Shaping a nanobody against a cupin domain protein

A surface that mixes greasy side chains with histidines and arginines poses a chemical problem: a binder must cover the nonpolar parts without stranding polar groups away from water. A cupin domain protein from Actinomycetes presented such a surface to a nanobody. All structures and changes in binding described here were computed from predicted interfaces, and none was measured.

Target: MTSLATPSRGSTEVSAWTVAMEPGAAGPLHAMDREQLWVPLSGAITVTTDDGTRRIGPGRAAILPAGENRRIATSGTAPAEVLVCMANGGRATVADTGEVRPLHWAG

Starting nanobody: EVKLVESGGGLVQPGGSLRLSCAASGSVSGLAEIGWYRQTPGKQRDLVADITSDGNTVYGDSVKGRFTISRDNTKNTVYLQMNSLKPEDTAVYYCYGLTPLLAVYWGQGTQVTVSS

This is the structural model for those sequences.
């Protein structure tokens, strides 16, 4: 992954980074305390919430509200590259463990 | 899949130094950060040091100025240089890795004991 804008790089309000996602990549169910945008640049992702699963591809964005539990994964058999934007200082809470983590790469 | 293997723990006197190593293998390019937590019996794991994929470092308050994290990308290895060790640094030190999707990988841990 590649950090593009962070406080350590001079941003004052917004962090941005890119994620390269291999087929089969996925994370745990979690929530952020900041809104995120997940914007596929190539390939597609799935976002799973209590309301179901959405597939997001290039030309669209997932708007992930603060406080909403979600799981994010690569969709299908192709890799994805995704731009992520978030207000500075976001912390994740992992649903299964209750662990609260800052995103150090976004700082 | 990422595998993390710690080494370098041991017994050291107060004021001494140790250098821990964490060798990472597998899908290492998928990690957003890699670093160290430590745990004493009966307590939760505490952040010691972390290094991001682009080289930024973060330290726990109790180790700032005494510990230094660094990375050798050619060996996929992260080091923790621990100087001016105190009895309160006694703990099991765990290497960890975190993906941008928040998947986490832990090593098995290495014991560090600071005792006169």
């Amino acid at each position: 992954m590649t950090s593009l804008a962070t406080p350590s790089r001079g941003s004052t309000e917004v962090s941005a980074w890119t994620v390269a996602m291999e087929p089969g990549a996925a994370g745990p169910l979690h929530a952020m305390d900041r809104e995120q945008l997940w914007v596929p640049l190539s390939g597609a992702i799935t976002v799973t919430t209590d309301d179901g699963t959405r597939r997001i591809g290039p030309g669209r964005a997932a708007i992930l509200p603060a406080g909403e539990n979600r799981r994010i994964a690569t969709s299908g058999t192709a890799p994805a590259e995704v731009l992520v934007c978030m207000a500075n200082g976001g912390r994740a809470t992992v649903a299964d463990t209750g662990e609260v983590r800052p995103l150090h790469w976004a700082g | 899949e990422v595998k993390l293997v710690e080494s370098g723990g041991g017994l050291v006197q107060p004021g001494g130094s140790l250098r821990l190593s964490c060798a990472a293998s597998g899908s290492v390019s998928g990690l957003a950060e890699i670093g160290w937590y430590r745990q004493t019996p009966g307590k939760q794991r505490d952040l010691v040091a972390d290094i991001t994929s682009d080289g930024n470092t973060v330290y726990g308050d109790s180790v700032k100025g005494r510990f230094t994290i660094s990375r050798d990308n050619t060996k996929n290895t992260v080091y923790l240089q621990m100087n001016s060790l105190k009895p309160e640094d006694t703990a099991v030190y765990y290497c960890y890795g975190l993906t941008p999707l928040l998947a986490v990988y832990w090593g098995q841990g290495t014991q560090v004991t600071v005792s006169s």

Residues are numbered sequentially along each chain, without an antibody numbering scheme. Each candidate was one mutation of the working design, the best so far, and was compared with it.

1. L101Y, in CDR3, was predicted to boost binding. Leucine had lain against target M21, A25, A26, W38 and I72; tyrosine exchanged W38 and I72 for V19. Its broad ring may have suited this nonpolar patch, although new hydrogen bonds from binder S27 to target E22 and between the backbones of binder S29 and target M1 could also have helped. This became the working design.

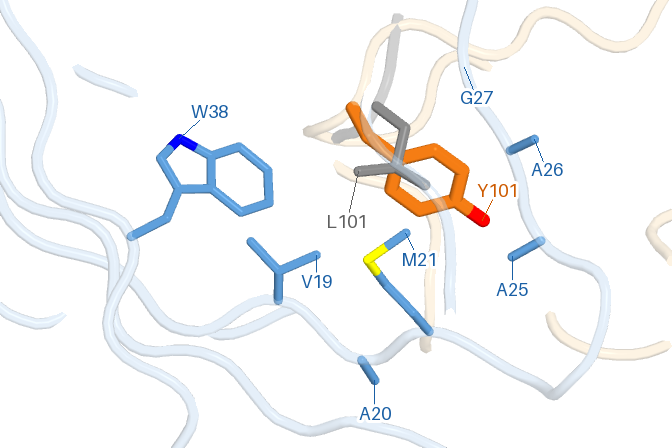
L101Y among target V19, M21, A25, A26 and W38, with the old side chain gray, the new one orange and target residues blue. Each close-up shows one of several predicted models, with close polar atoms joined by dashes; the description keeps to bonds found in a majority of the models.

2. With L31F, in CDR1, predicted binding was weaker. Both side chains only grazed target M1, while the binder's S27 lost its hydrogen bond and Y101 lost target V19. The ring may have disturbed the loops without adding useful contact, and leucine stayed.

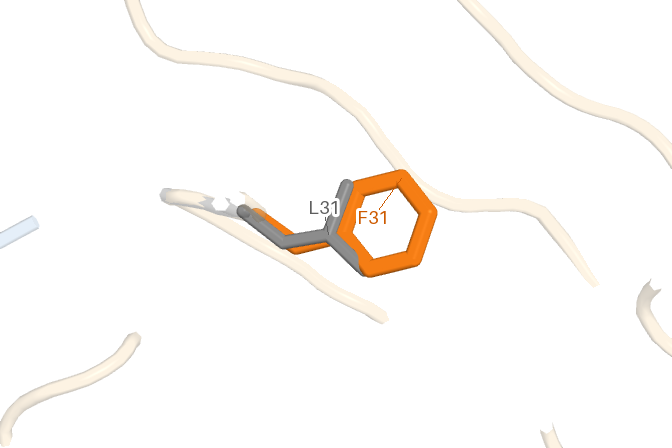
L31F, with no target residue near enough to draw.

3. Y101H was expected to be a weaker binder. Histidine held target M21 and A26 but gave up V19 and A25, suggesting that a smaller, more polar ring covered the patch less well. Tyrosine was kept.

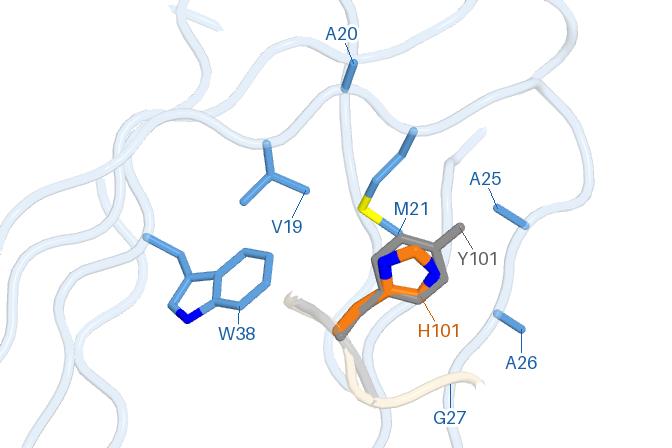
Y101H beside target V19, M21, A25 and A26.

4. E33R, in CDR1, was predicted to diminish binding sharply. Glutamate had hydrogen-bonded to target H104 in a helical stretch. Arginine still touched H104 and W105, but that bond vanished, as did those from binder D50 to H104 and binder N56 to target S8. A long, positive hydrogen-bond donor was probably a poor substitute for an acidic acceptor, and it was discarded.

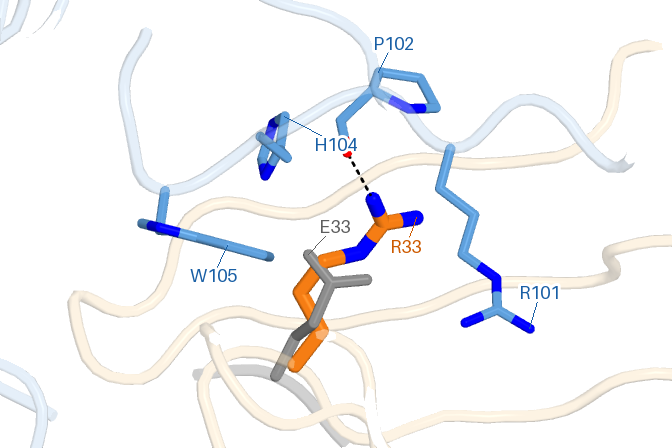
E33R near target R101, P102, H104 and W105.

5. T52S, in CDR2, left predicted binding about the same. Threonine had met target H104 and W105, whereas serine reached only W105. The missing methyl group apparently mattered little, and the working design kept threonine.

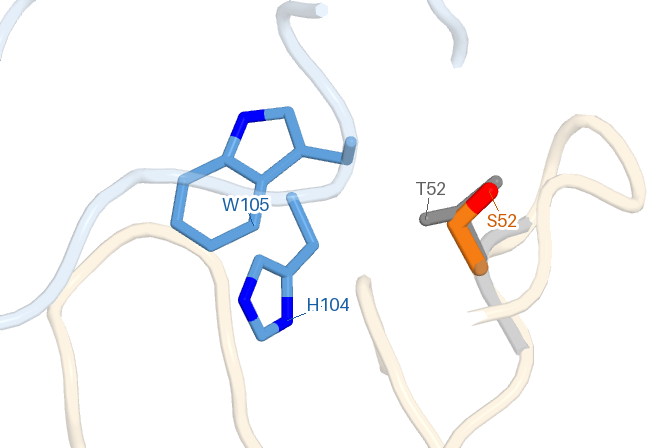
T52S beside target H104 and W105.

6. L102F, in CDR3, made little difference to predicted binding. Phenylalanine retained leucine's contacts with target P28 and H30 and added M32, A92, R101, L103 and W105, while binder N56 lost its bond to target S8. Wider contact brought no net advantage, so leucine remained.

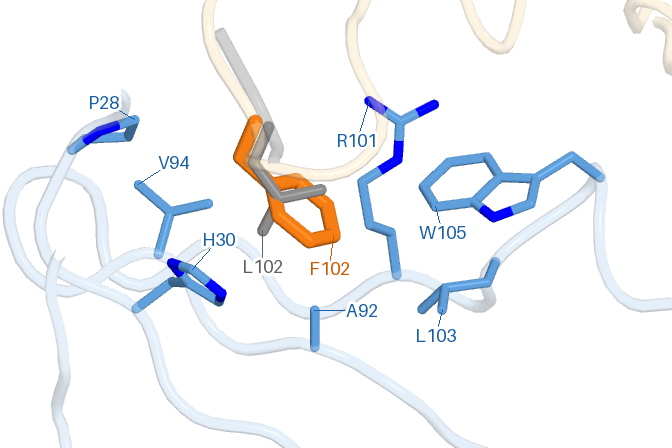
L102F among target P28, H30, A92, R101, L103 and W105.

7. L98M, also in CDR3, was expected to bind about as well as the working design. Both residues rested against target R101 and W105, which suggests that either flexible nonpolar chain could cover this spot. The mutation was not carried forward.

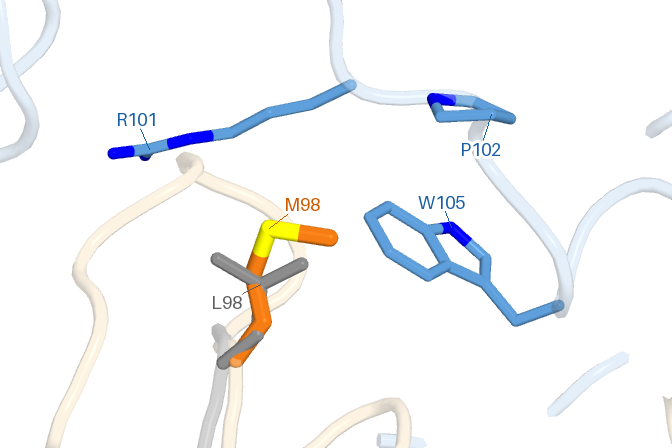
L98M beside target R101, P102 and W105.

8. With P100L, in CDR3, predicted binding was much weaker. Leucine touched target M1, V19 and W105 just as proline had, but the binder's A32 lost M1, Y101 lost V19 and N56 lost its bond to S8. Proline restricts the backbone, so it may have been holding the loop in a shape that served its neighbors. It stayed.

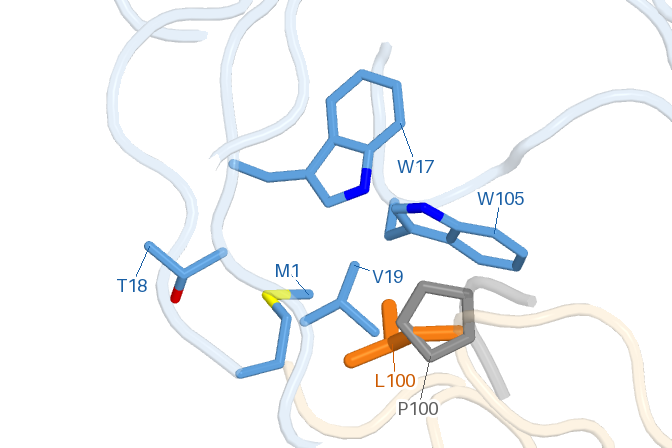
P100L among target M1, W17, V19 and W105.

9. S27M, in CDR1, had no clear effect on predicted binding. Serine's hydrogen bond to target E22 gave way to methionine lying against A20 and E22. Either the trade was even or neither interaction counted for much. Serine was retained.

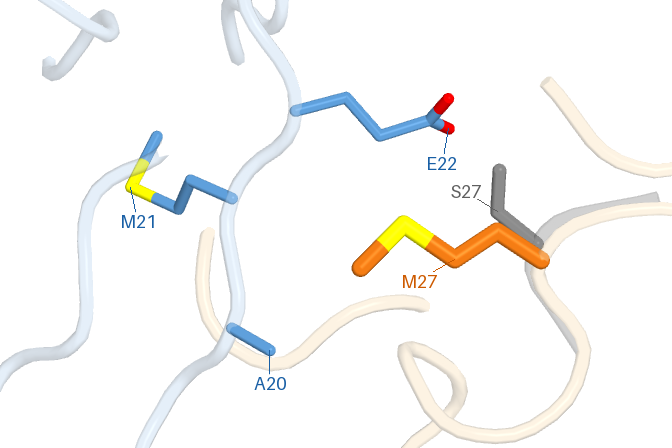
S27M near target A20, M21 and E22.

10. L102I was expected to be a stronger binder. Isoleucine kept target P28 and H30 and also reached A92, while binder P100 shifted from target W105 to W17. Binder S27 lost its bond to target E22, and binder L98 parted from target R101. Since phenylalanine had also reached A92, isoleucine's compact, branched shape was a likelier explanation than that contact alone. The mutation joined L101Y in the working design.

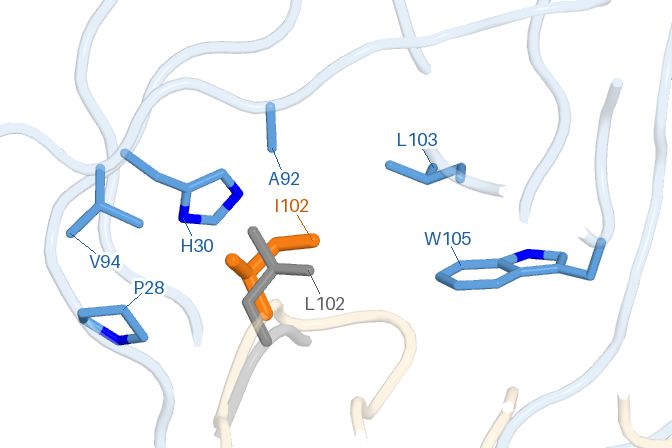
L102I among target P28, H30, A92 and V94.

11. Predicted binding was essentially unchanged by S27G. Serine by now only brushed target E22, and glycine made no lasting contact. Together with the methionine result, this suggested a tolerant position at the rim of the interface. Serine stayed.

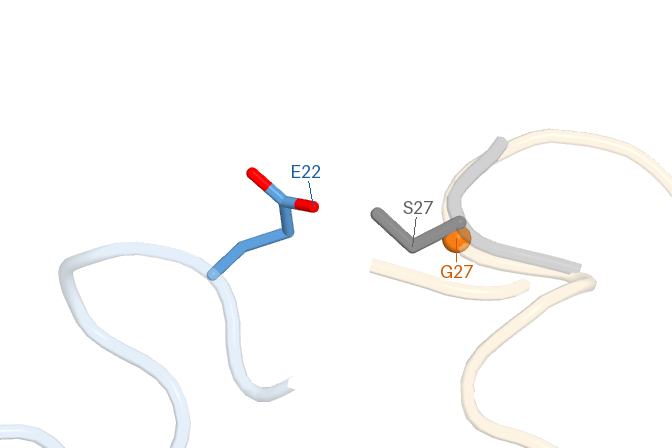
S27G near target E22.

12. P100E was predicted to diminish binding greatly. Glutamate kept target M1 and V19 and traded W17 for W105. Binder D54 gained a hydrogen bond to the backbone of target S3, but S29 and N56 lost theirs, and binder Y101 slipped off target V19. A charge in nonpolar surroundings may have compounded the loss of proline's rigidity. The candidate was dropped.

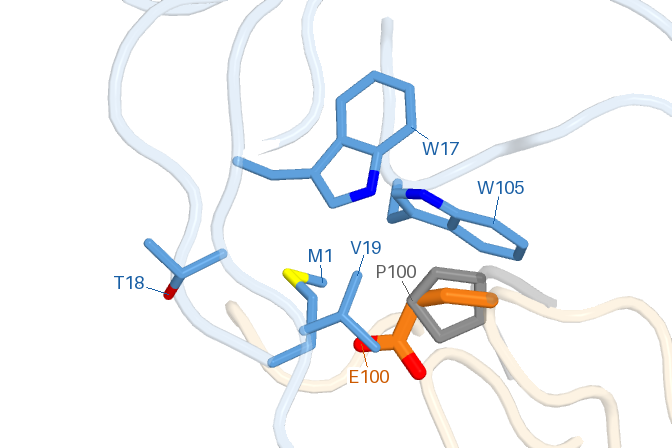
P100E among target M1, W17, V19 and W105.

13. P100R was likewise expected to be a far weaker binder. Proline had nestled against target M1, W17 and V19, but the arginine complex could not be modelled reliably, so its contacts offered no explanation. Nonpolar, acidic and basic replacements had all fared badly, pointing to proline's ring itself, which was kept.

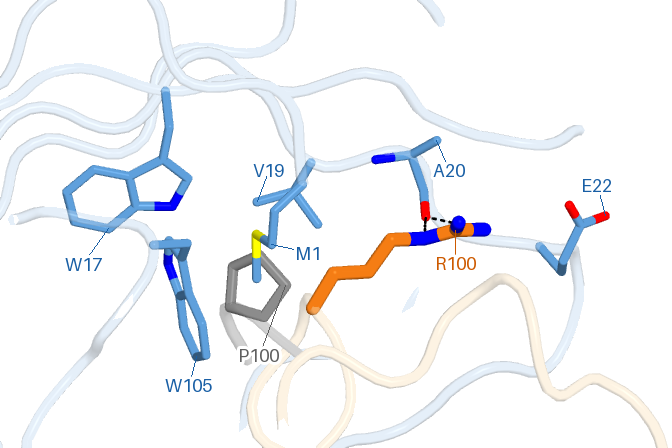
P100R near target M1, W17, V19, E22 and W105.

14. With A32G, in CDR1, predicted binding was stronger. Alanine had pressed against target M1 and W105, which glycine scarcely touched, and binder P100 regained W105. Removing the methyl group may have made room for that contact or relaxed the backbone, though the contacts did not settle the cause. The working design took on this mutation.

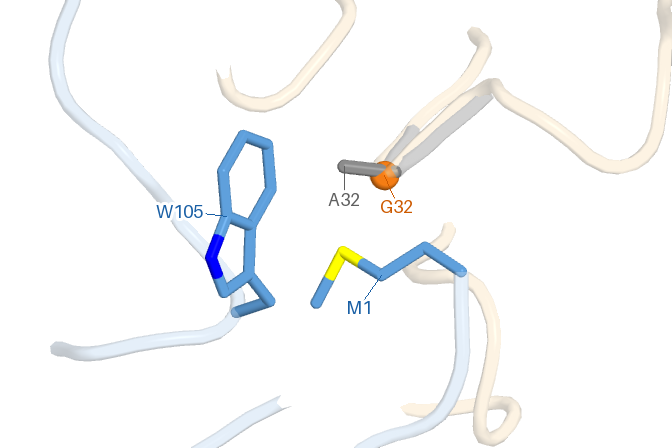
A32G beside target M1 and W105.

15. G30N, in CDR1, neither raised nor lowered predicted binding appreciably. Glycine had skimmed target M1, V19 and A20, and asparagine skimmed only M1 and A20. Its amide found no hydrogen-bond partner on the target, and glycine remained.

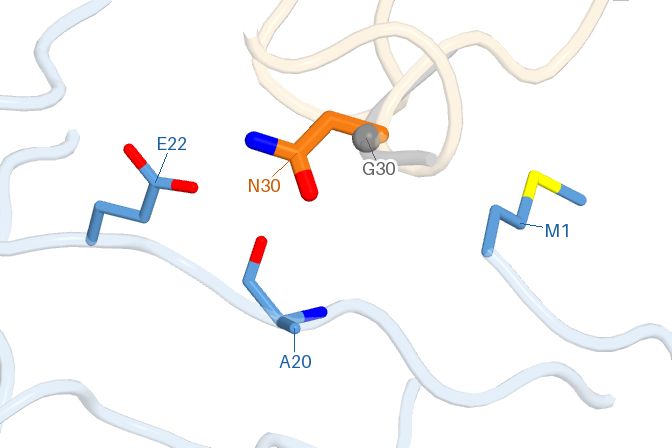
G30N near target M1, A20 and E22.

16. I102M was predicted to diminish binding. Methionine kept target P28, H30 and A92, added L103 and W105, and formed a backbone hydrogen bond to R101. These gains did not explain the decline; perhaps a flexible, unbranched chain steadied the loop less well. Isoleucine was kept.

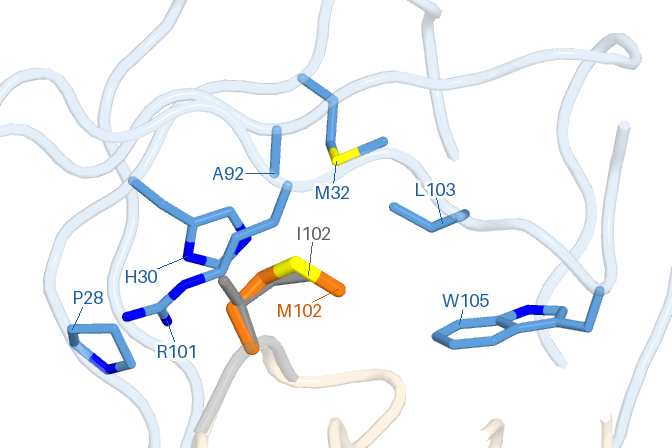
I102M among target P28, H30, A92, R101, L103 and W105.

The best design overall was candidate 14, carrying A32G, L101Y and L102I. Its interface was modelled with confidence, and its predicted binding was much stronger than that of the starting nanobody.

Final nanobody: EVKLVESGGGLVQPGGSLRLSCAASGSVSGLGEIGWYRQTPGKQRDLVADITSDGNTVYGDSVKGRFTISRDNTKNTVYLQMNSLKPEDTAVYYCYGLTPYIAVYWGQGTQVTVSS

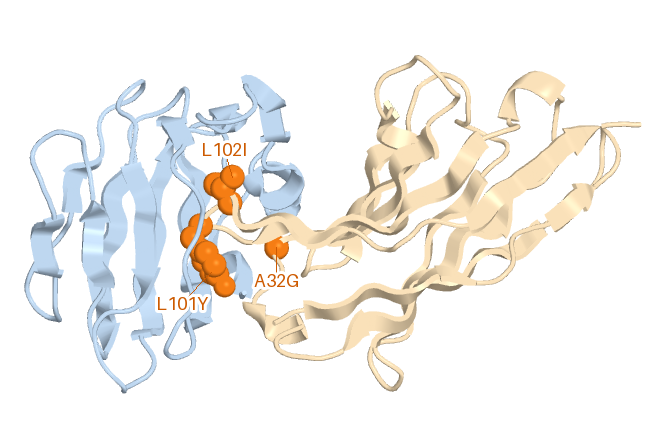
The final complex, with the target pale blue, the binder pale orange and side chains that differ from the start shown as orange spheres.

For this target, the predictions favored a polar grip on one helical stretch alongside a closely fitted, largely nonpolar CDR3. The binder's acidic E33 and D50 hydrogen-bonded to target H104, while T52, V58 and L98 covered H104 or W105. Hydrogen bonds from binder S29 to target M1 and from binder N56 to target S8 added to the interface.

In CDR3, the predictions favored rigid proline at 100 against target M1, W17, V19 and W105; a large aromatic ring at 101 over V19, M21, A25, A26 and I72; and compact, branched isoleucine at 102 against P28, H30 and A92. In CDR1, they preferred glycine to alanine at 32. Binder positions 27, 30, 52 and 98 tolerated the substitutions tried.

Above all, the predictions argued against replacing P100 or reversing the charge at 33, and less strongly against phenylalanine at 31, histidine at 101 and methionine at 102. Reaching more target residues did not by itself strengthen predicted binding.